User: The target is a DUF4375 domain-containing protein from Paenibacillus.

Target sequence: MLTKIKEEELMYDNIAWICIMPFILKIQGKSMETKFDLYWKLNDGQRGLYMFYSYHNHTKSIFEFFWFAFYFMSEVRSWIGLKNGMSFFNEPEIINIYEELETLIESKYKSVDGTWLKASPSDIEKDKELFVSVNKLYIRYNTQVPHTIKEMNSYIRNHKEEFIEFE

Starting nanobody: QVQLVESGGGLVQAGDSLRLSCAASGRTFDLIVMGWFRQAPGKERERVASILVNGGRTDYADSVKGRFTISRDNAKRTLYLQMNTLKPEDTAVYYCAAIDSQYRTYWGQGTQVTVSS

Co-folded model of the target and the binder:
Amino acid sequence: MLTKIKEEELMYDNIAWICIMPFILKIQGKSMETKFDLYWKLNDGQRGLYMFYSYHNHTKSIFEFFWFAFYFMSEVRSWIGLKNGMSFFNEPEIINIYEELETLIESKYKSVDGTWLKASPSDIEKDKELFVSVNKLYIRYNTQVPHTIKEMNSYIRNHKEEFIEFE
Amino acid sequence: QVQLVESGGGLVQAGDSLRLSCAASGRTFDLIVMGWFRQAPGKERERVASILVNGGRTDYADSVKGRFTISRDNAKRTLYLQMNTLKPEDTAVYYCAAIDSQYRTYWGQGTQVTVSS
Repeated sequence: MLTKIKEEELMYDNIAWICIMPFILKIQGKSMETKFDLYWKLNDGQRGLYMFYSYHNHTKSIFEFFWFAFYFMSEVRSWIGLKNGMSFFNEPEIINIYEELETLIESKYKSVDGTWLKASPSDIEKDKELFVSVNKLYIRYNTQVPHTIKEMNSYIRNHKEEFIEFE
Repeated sequence: QVQLVESGGGLVQAGDSLRLSCAASGRTFDLIVMGWFRQAPGKERERVASILVNGGRTDYADSVKGRFTISRDNAKRTLYLQMNTLKPEDTAVYYCAAIDSQYRTYWGQGTQVTVSS
């Protein structure tokens, strides 16, 4: 499955999003089974874009950055997919951020027996130490993301047959 | 890490039933979802049914709902597809598929199902 684009779109700064957007929009609000159906059919590069943007689109605030990380780790169990995707694109710095965020959240919300405690977005407001730690990661994340997107764009432009079909 | 092998395909008449099996071997305790896909000649591979390993929730394509039943035997590490009231349009190669907790994907080799009118 490839995304159909116009030739001029290949050089757009958001080409990585353009390549995966049709798939994400098609499954938003759908069941986990439907989302797994898509994931099975994607290639490794598309899976990397899918995982990255599925999380990144929910990082417009520190509260979302924290809450959706917890959600991806505890509820949907898909956090490893983000790391695998960024490994495909050879993006170690964002993987380090994902791993530090995972360690932080697990230390606070994952019991010794592997069960998850309940978290809410407001936990950051109530816990100064948590807020400081998450905020350091959020600043690093926002600093790193433009570089990561640039590298994914470059990969796509050098491997067009994996992502796109020209109209 | 996981090998999937389908069996139970064959040639049947319209209205017949058929049961597909998928034997899973390797690190099968690590699976989070399993499913059946099919591919008819000249068509894209499509999902038929899926089952979550935890909780057992199932989902079906509209074209097979009420006729097909997906199930899993954890002790035997086997996925099943019970196909009732088969139609010529069910003719396809049927694939077993899985996703593990590391989000790796696995496919079987496929088994042919042919439904004659």

Advisor: All structures here are predicted, and whether a mutation strengthens, weakens or maintains binding is computed rather than measured.

User: Numbering each chain sequentially, what happens with Gly35Phe in the binder's CDR1 and Tyr103Asn in its CDR3?

Advisor: This mutant scores far below the starting design, which remains the incumbent. Originally, Gly35 grazes target Trp40, while Tyr103 rests against target Phe36, Tyr39 and Ser78. Tyr103 also makes a backbone hydrogen bond to Tyr39 and bonds to the backbone of target Val76. The mutant has no reliable placement. Phenylalanine may crowd Trp40, and asparagine may be too small and polar to replace a ring, but the effects cannot be separated.

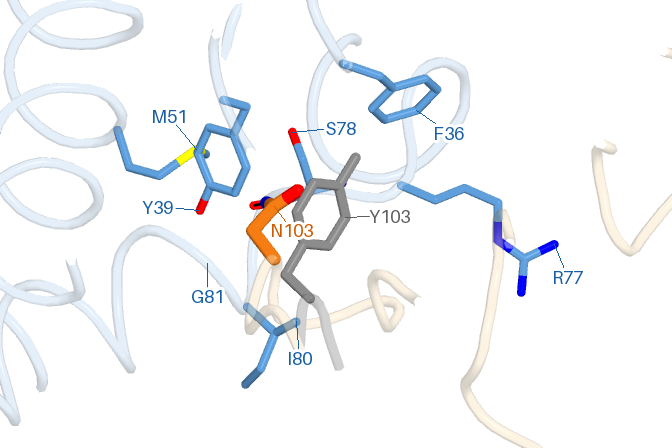
Tyr103Asn, with the old side chain gray, the new one orange, and nearby target residues, including Phe36, Tyr39 and Ser78, blue. Only one of the repeated predictions is pictured each time, with dashes for its possible hydrogen bonds; the discussion ignores those that don't recur across predictions.

User: How about Val33Gly in CDR1 with Ile99Leu in CDR3?

Advisor: The pair scores far below the incumbent and is dropped. Binder Val33 and Ile99 both lie against target Phe36 and Trp40, and the prediction finds no convincing complex once they change. Glycine removes a side chain from this aromatic patch, whereas leucine only reshapes one, so Val33Gly is the likelier cause, though it is not isolated.

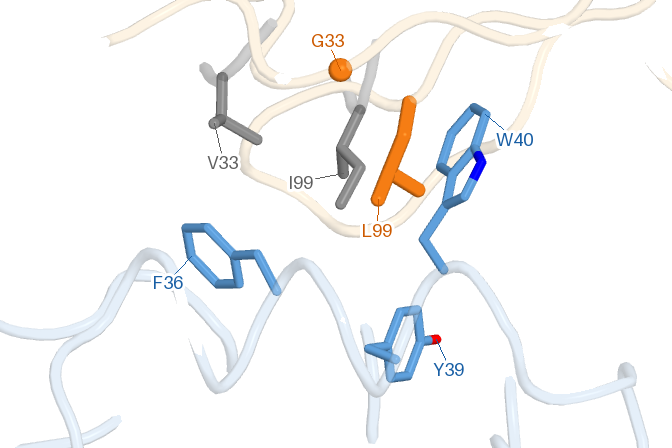
Ile99Leu and Val33Gly beside target Phe36, Tyr39 and Trp40.

User: And Val33Ile with Ser101Asp in CDR3?

Advisor: That scores above the starting design and becomes the incumbent. Ile33 keeps valine's contacts with target Phe36 and Trp40 while offering more nonpolar surface. Where Ser101 only brushed target Ile80, Asp101 forms a salt bridge with target Arg77. Binder Tyr103 also gains contact with target Gly81. Fuller packing, the new charge pair or both could explain the gain.

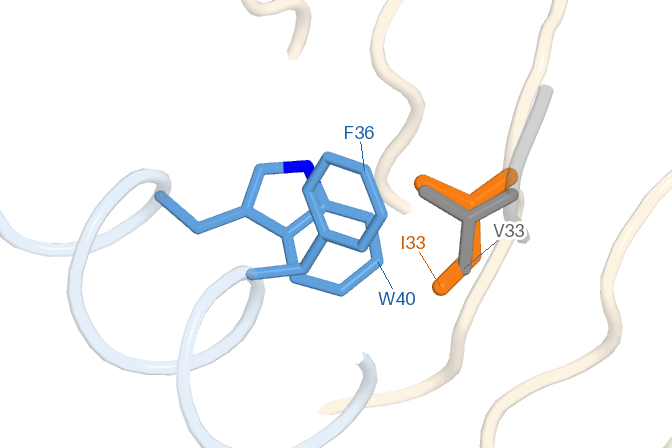
Val33Ile beside target Phe36 and Trp40.

User: What does Arg104Gln in CDR3 do?

Advisor: It scores about level with the incumbent and is not kept. Arg104 has no consistent partner on the target, and glutamine only just reaches target Asn84. This position seems to lie at the edge of the interface, where its positive charge matters little.

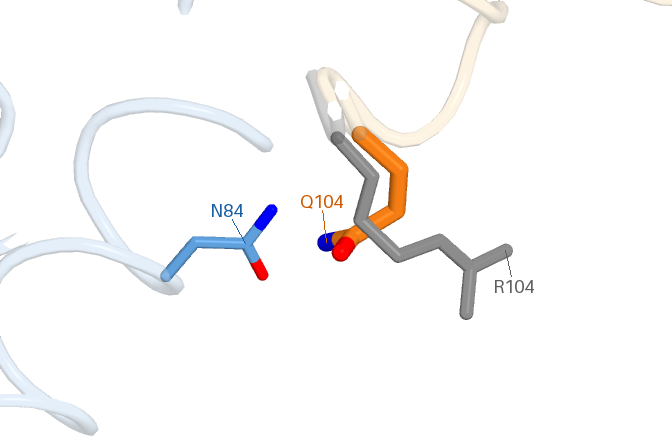
Arg104Gln near target Asn84.

User: What about Arg57Glu in CDR2 together with Tyr103Lys?

Advisor: Together they score far below the incumbent, which stands. Arg57 had a salt bridge with target Glu33, and Tyr103 sat among target Phe36, Tyr39, Arg77, Ser78 and Gly81. No trustworthy pose emerges, so the explanation is inference: glutamate would face another acid, and lysine would replace an aromatic ring with a positive charge near Arg77. Either could be costly.

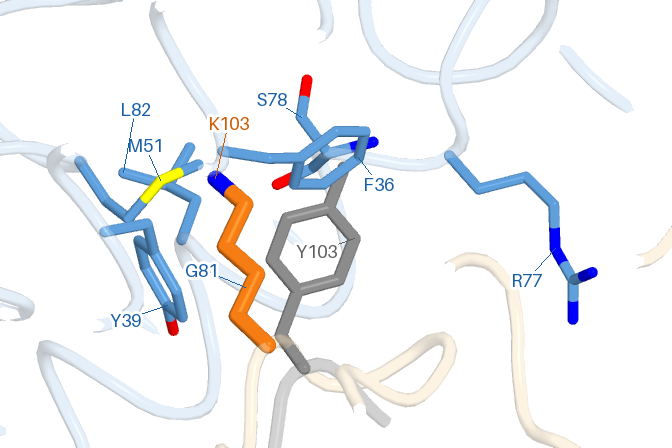
Tyr103Lys laid onto the earlier design's pose, among target residues including Phe36, Tyr39, Arg77 and Ser78.

User: How do Ile33Leu and Tyr103Ala fare?

Advisor: They score far below the incumbent, and neither is retained. Ile33 had covered target Phe36 and Trp40, and Tyr103 had filled the site around target Tyr39 and Ser78. The mutant cannot be placed with confidence. Alanine would leave most of the ring's space empty, although the leucine may contribute too.

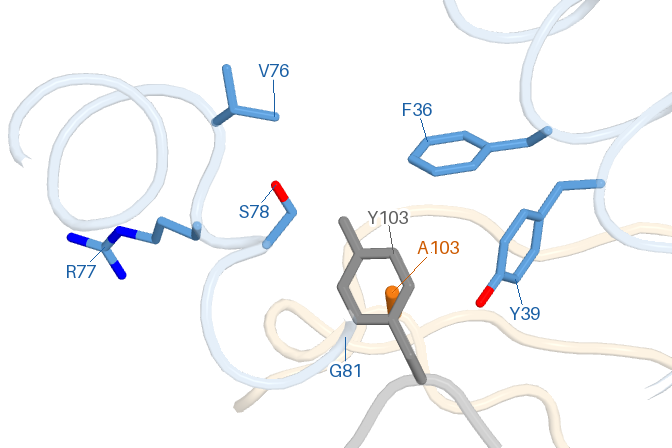
Tyr103Ala with target Phe36, Tyr39, Val76, Arg77, Ser78 and Gly81.

User: Suppose Ile33Leu comes with Gly55Val in CDR2.

Advisor: This also scores far below the incumbent and is discarded. Its position on the target is uncertain. Gly55 had no stable target contact, which casts suspicion on the change to Ile33, against target Phe36 and Trp40. However, glycine allows backbone turns that valine resists, so a distorted CDR2 is also possible.

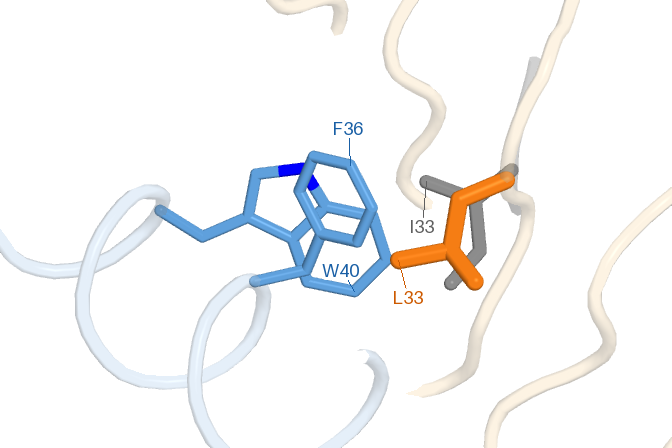
Ile33Leu next to target Phe36 and Trp40.

User: And Ile33Leu with Gln102Glu in CDR3?

Advisor: The incumbent stays, with this mutant scoring far below it. Gln102 had a backbone hydrogen bond to target Asn84, which glutamate could in principle keep, but there is no dependable model of the new contacts. Ile33Leu has now lost with three different partners. That suggests target Phe36 and Trp40 prefer a side chain here that branches near the backbone, like valine or isoleucine, although none of these mutants isolates leucine.

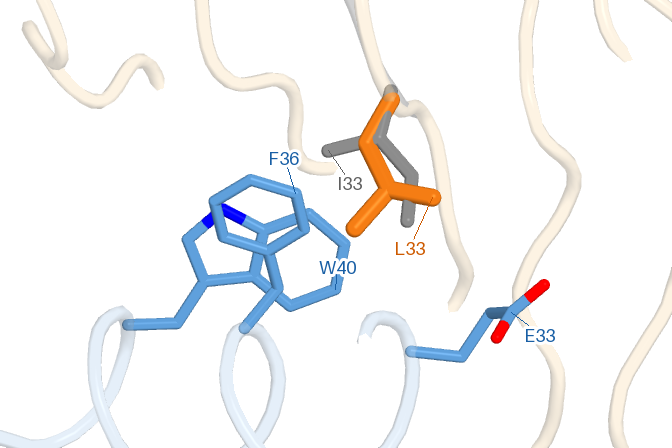
Ile33Leu with target Glu33, Phe36 and Trp40.

User: What comes of Leu52Phe in CDR2?

Advisor: It scores above the incumbent and takes its place. In the previous design, Leu52 only skims target Met32 and Glu33, whereas Phe52 settles against target Glu33 and Phe36. The larger ring probably spans a gap and extends the binder's cover of the aromatic patch.

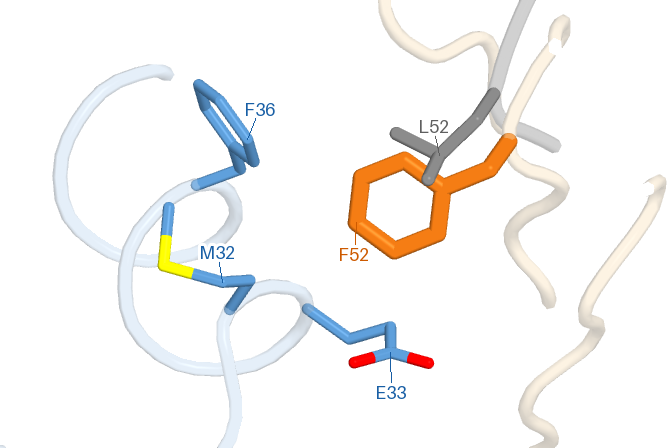
Leu52Phe alongside target Met32, Glu33 and Phe36.

User: What about Thr105Leu in CDR3?

Advisor: This one scores far above the incumbent and is carried forward. Thr105 touched target Tyr39, Trp40 and Arg47 and hydrogen-bonded to that arginine. Leucine gives up the bond but keeps the same neighbors, so a larger hydrophobic side chain against the rings appears to be worth more than the hydroxyl.

Elsewhere, binder Ile33 gains contact with target Asp37. The gain comes despite like charges drawing close: binder Arg47 to target Lys41, and binder Asp59 to target Asp37.

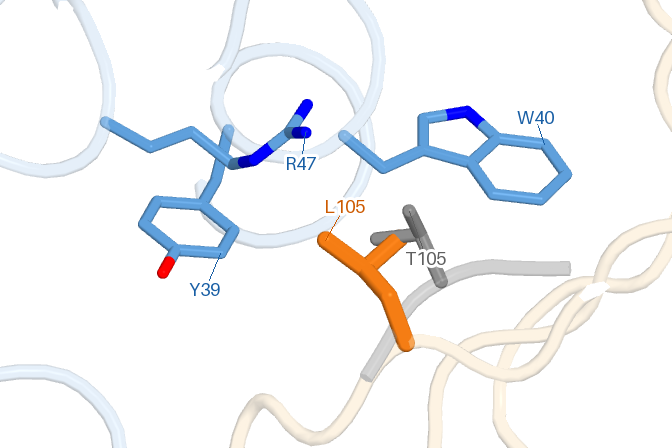
Thr105Leu with target Tyr39, Trp40 and Arg47.

User: How does Ala97Leu, at the base of CDR3, compare?

Advisor: It scores far below the new incumbent, so alanine stays. Ala97 lightly touches target Trp40, and with leucine the binder has no clear docking position. There is probably too little room for the extra bulk, as a light contact need not mean an empty cavity.

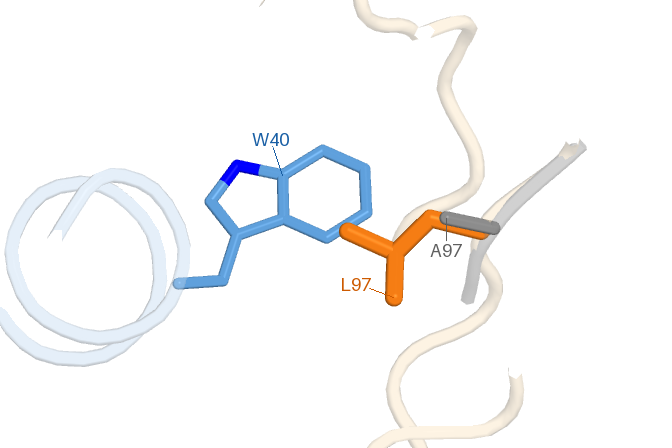
Ala97Leu laid onto the earlier design's pose beside target Trp40.

User: What if Gln102Glu is combined with Arg104Gln?

Advisor: The result is roughly a tie, and the incumbent is unchanged. Gln102 already leans on target Arg77, and glutamate adds a salt bridge to it, plus contact with target Ile80. Position 104 trades a faint touch on Ile80 for a hydrogen bond to target Asn84. Binder Ala97 moves against target Trp40, while Ile33 loses target Asp37. The added polar bonds bring no net benefit, perhaps because they compete with water.

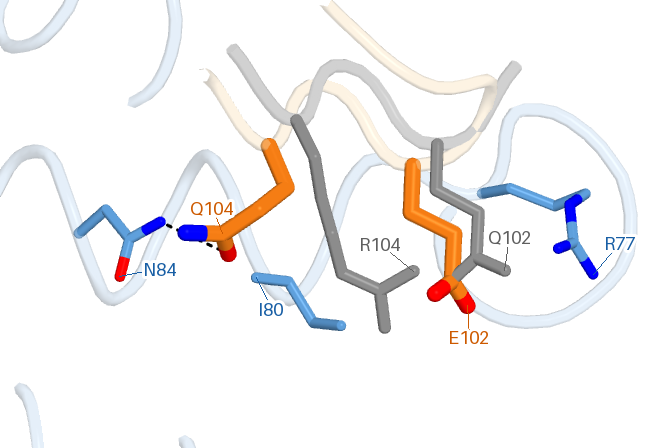
Gln102Glu and Arg104Gln near target Arg77, Ile80 and Asn84.

User: And Ile32Leu in CDR1?

Advisor: That mutant scores far below the incumbent and is set aside. Both side chains contact target Phe36. Binder Ala97 gains target Trp40 and Ile33 loses target Asp37, but the same shifts accompanied the preceding tie. The contacts do not explain a loss this large.

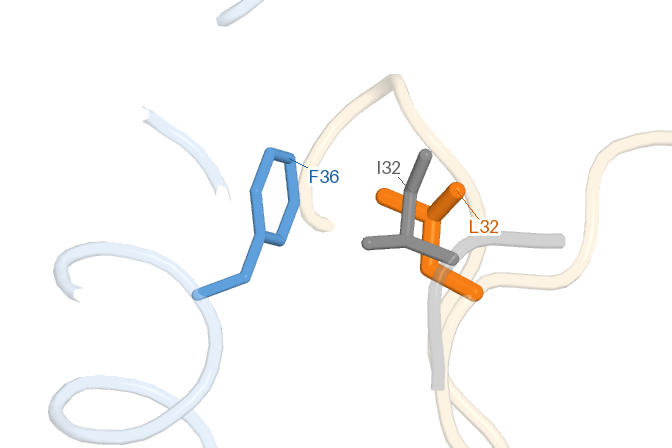
Ile32Leu beside target Phe36.

User: What happens with Met34Ile in CDR1 and Tyr103Leu?

Advisor: They score below the incumbent and are not adopted. Either residue at 34 only grazes target Trp40, and Leu103 retains tyrosine's current neighbors, target Phe36, Tyr39, Met51 and Ser78. Binder Glu44 is no longer close to target Glu162, which should if anything help. Leucine may fill the site less well than a flat ring, though Met34Ile could share the blame.

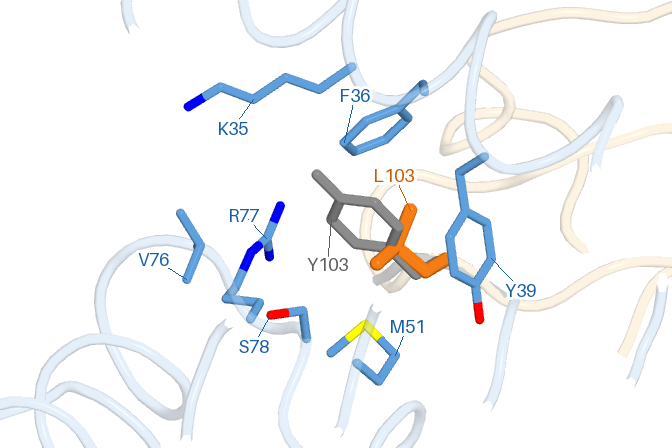
Tyr103Leu among target residues including Phe36, Tyr39, Met51 and Ser78.

User: How about Ser50Thr in CDR2?

Advisor: Threonine scores far below serine, which is retained. Ser50 makes only glancing contact with target Asp37 and Trp40. Thr50 presses on Trp40 and hydrogen-bonds to it, and binder Ala97 also meets that ring. These added contacts do not account for the loss, though the extra methyl group might strain a close fit.

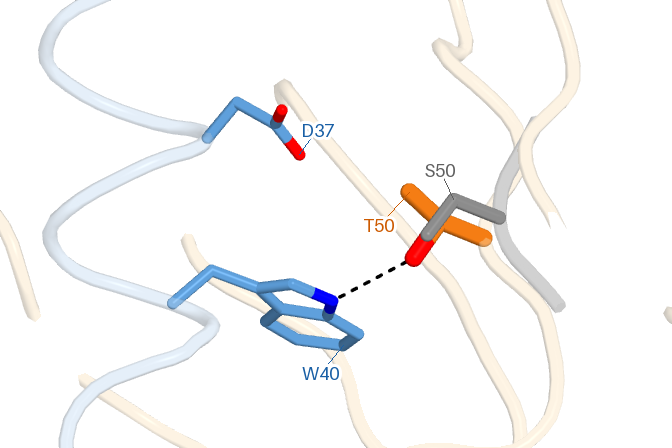
Ser50Thr next to target Asp37 and Trp40.

User: What does Tyr103Gln do by itself?

Advisor: It scores far below the incumbent, so tyrosine remains. Glutamine still reaches target Phe36 and Tyr39 but loses Met51 and Ser78. Elsewhere, binder Glu44 approaches the like-charged target Glu161, Ala97 gains target Trp40, and Ile33 loses target Asp37. This single mutation shows that position 103 matters in its own right. The site seems to favor a large, mostly nonpolar ring, consistent with the asparagine, lysine, alanine and leucine mutants.

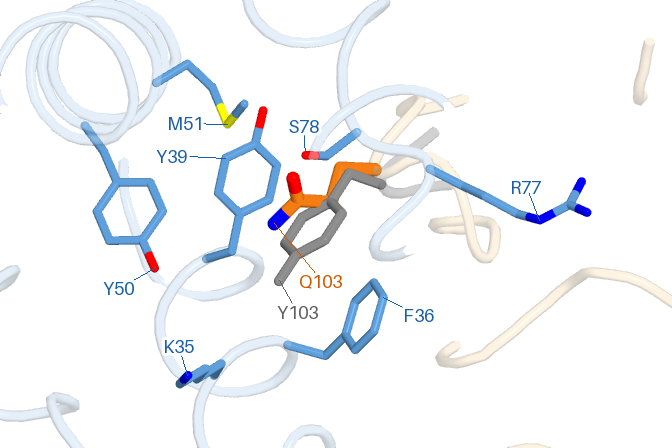
Tyr103Gln among target residues including Phe36, Tyr39, Met51 and Ser78.

User: And Ile99Leu together with Gln102Glu?

Advisor: This pair scores above the incumbent and replaces it. Leu99 keeps isoleucine's contacts with target Phe36, Tyr39 and Trp40. Glu102 stays against target Arg77, adding a salt bridge to it and a contact with target Ile80. Binder Ala97 gains target Trp40 and Ile33 loses target Asp37, while binder Glu44 and Asp59 move clear of target Glu162 and Asp37, respectively.

Gln102Glu only tied when paired with Arg104Gln, and neither mutation appears alone, so the credit cannot be divided. Leucine is evidently tolerated at 99 here, which strengthens the earlier suspicion of Val33Gly.

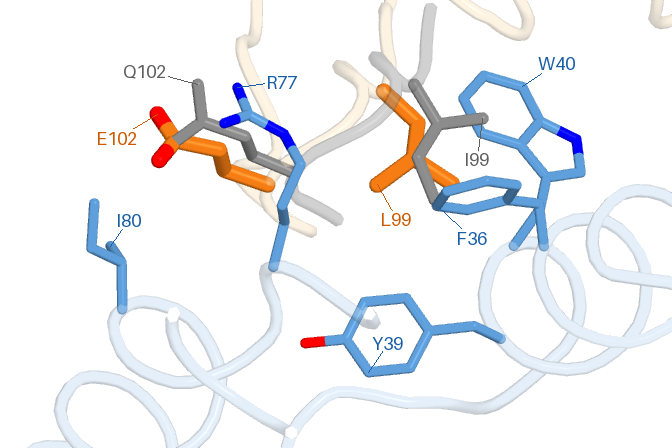
Ile99Leu and Gln102Glu with target Phe36, Tyr39, Trp40, Arg77 and Ile80.

User: Which design is best overall?

Advisor: The incumbent carrying Val33Ile, Leu52Phe, Ile99Leu, Ser101Asp, Gln102Glu and Thr105Leu. It scores far above the start, and its interface is predicted with confidence.

Final nanobody: QVQLVESGGGLVQAGDSLRLSCAASGRTFDLIIMGWFRQAPGKERERVASIFVNGGRTDYADSVKGRFTISRDNAKRTLYLQMNTLKPEDTAVYYCAALDDEYRLYWGQGTQVTVSS

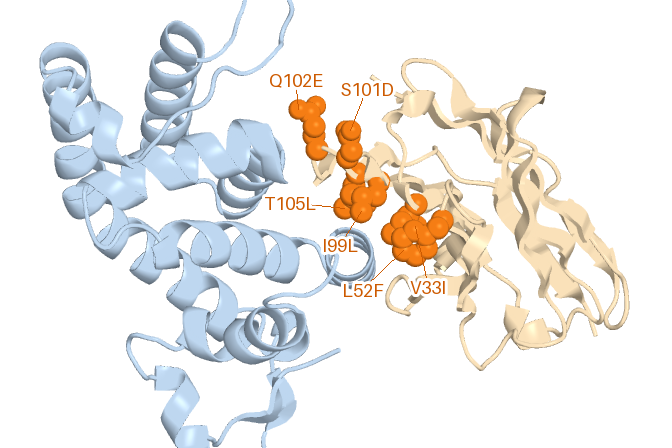
The whole final complex, with the target pale blue, the binder pale orange and side chains that differ from the start as orange spheres.

User: So what does this target want from a binder?

Advisor: The predictions favor closely fitted hydrophobic cover over the target's helical Phe36, Tyr39 and Trp40. On the binder, that means isoleucine at 32 and 33, phenylalanine at 52, an aliphatic side chain such as leucine at 99, tyrosine at 103 and leucine at 105. Acidic residues at 101 and 102 complement target Arg77, although both entered alongside other mutations. Position 104 accepts arginine or glutamine.

The predictions disfavor enlarging binder Ser50 or Ala97 beside target Trp40, replacing Tyr103 with a smaller or more polar residue, and even swapping Ile32 for leucine. On the weaker evidence of paired mutations, they also argue against glycine or leucine at 33, bulk at 35 and an acid at 57 facing target Glu33.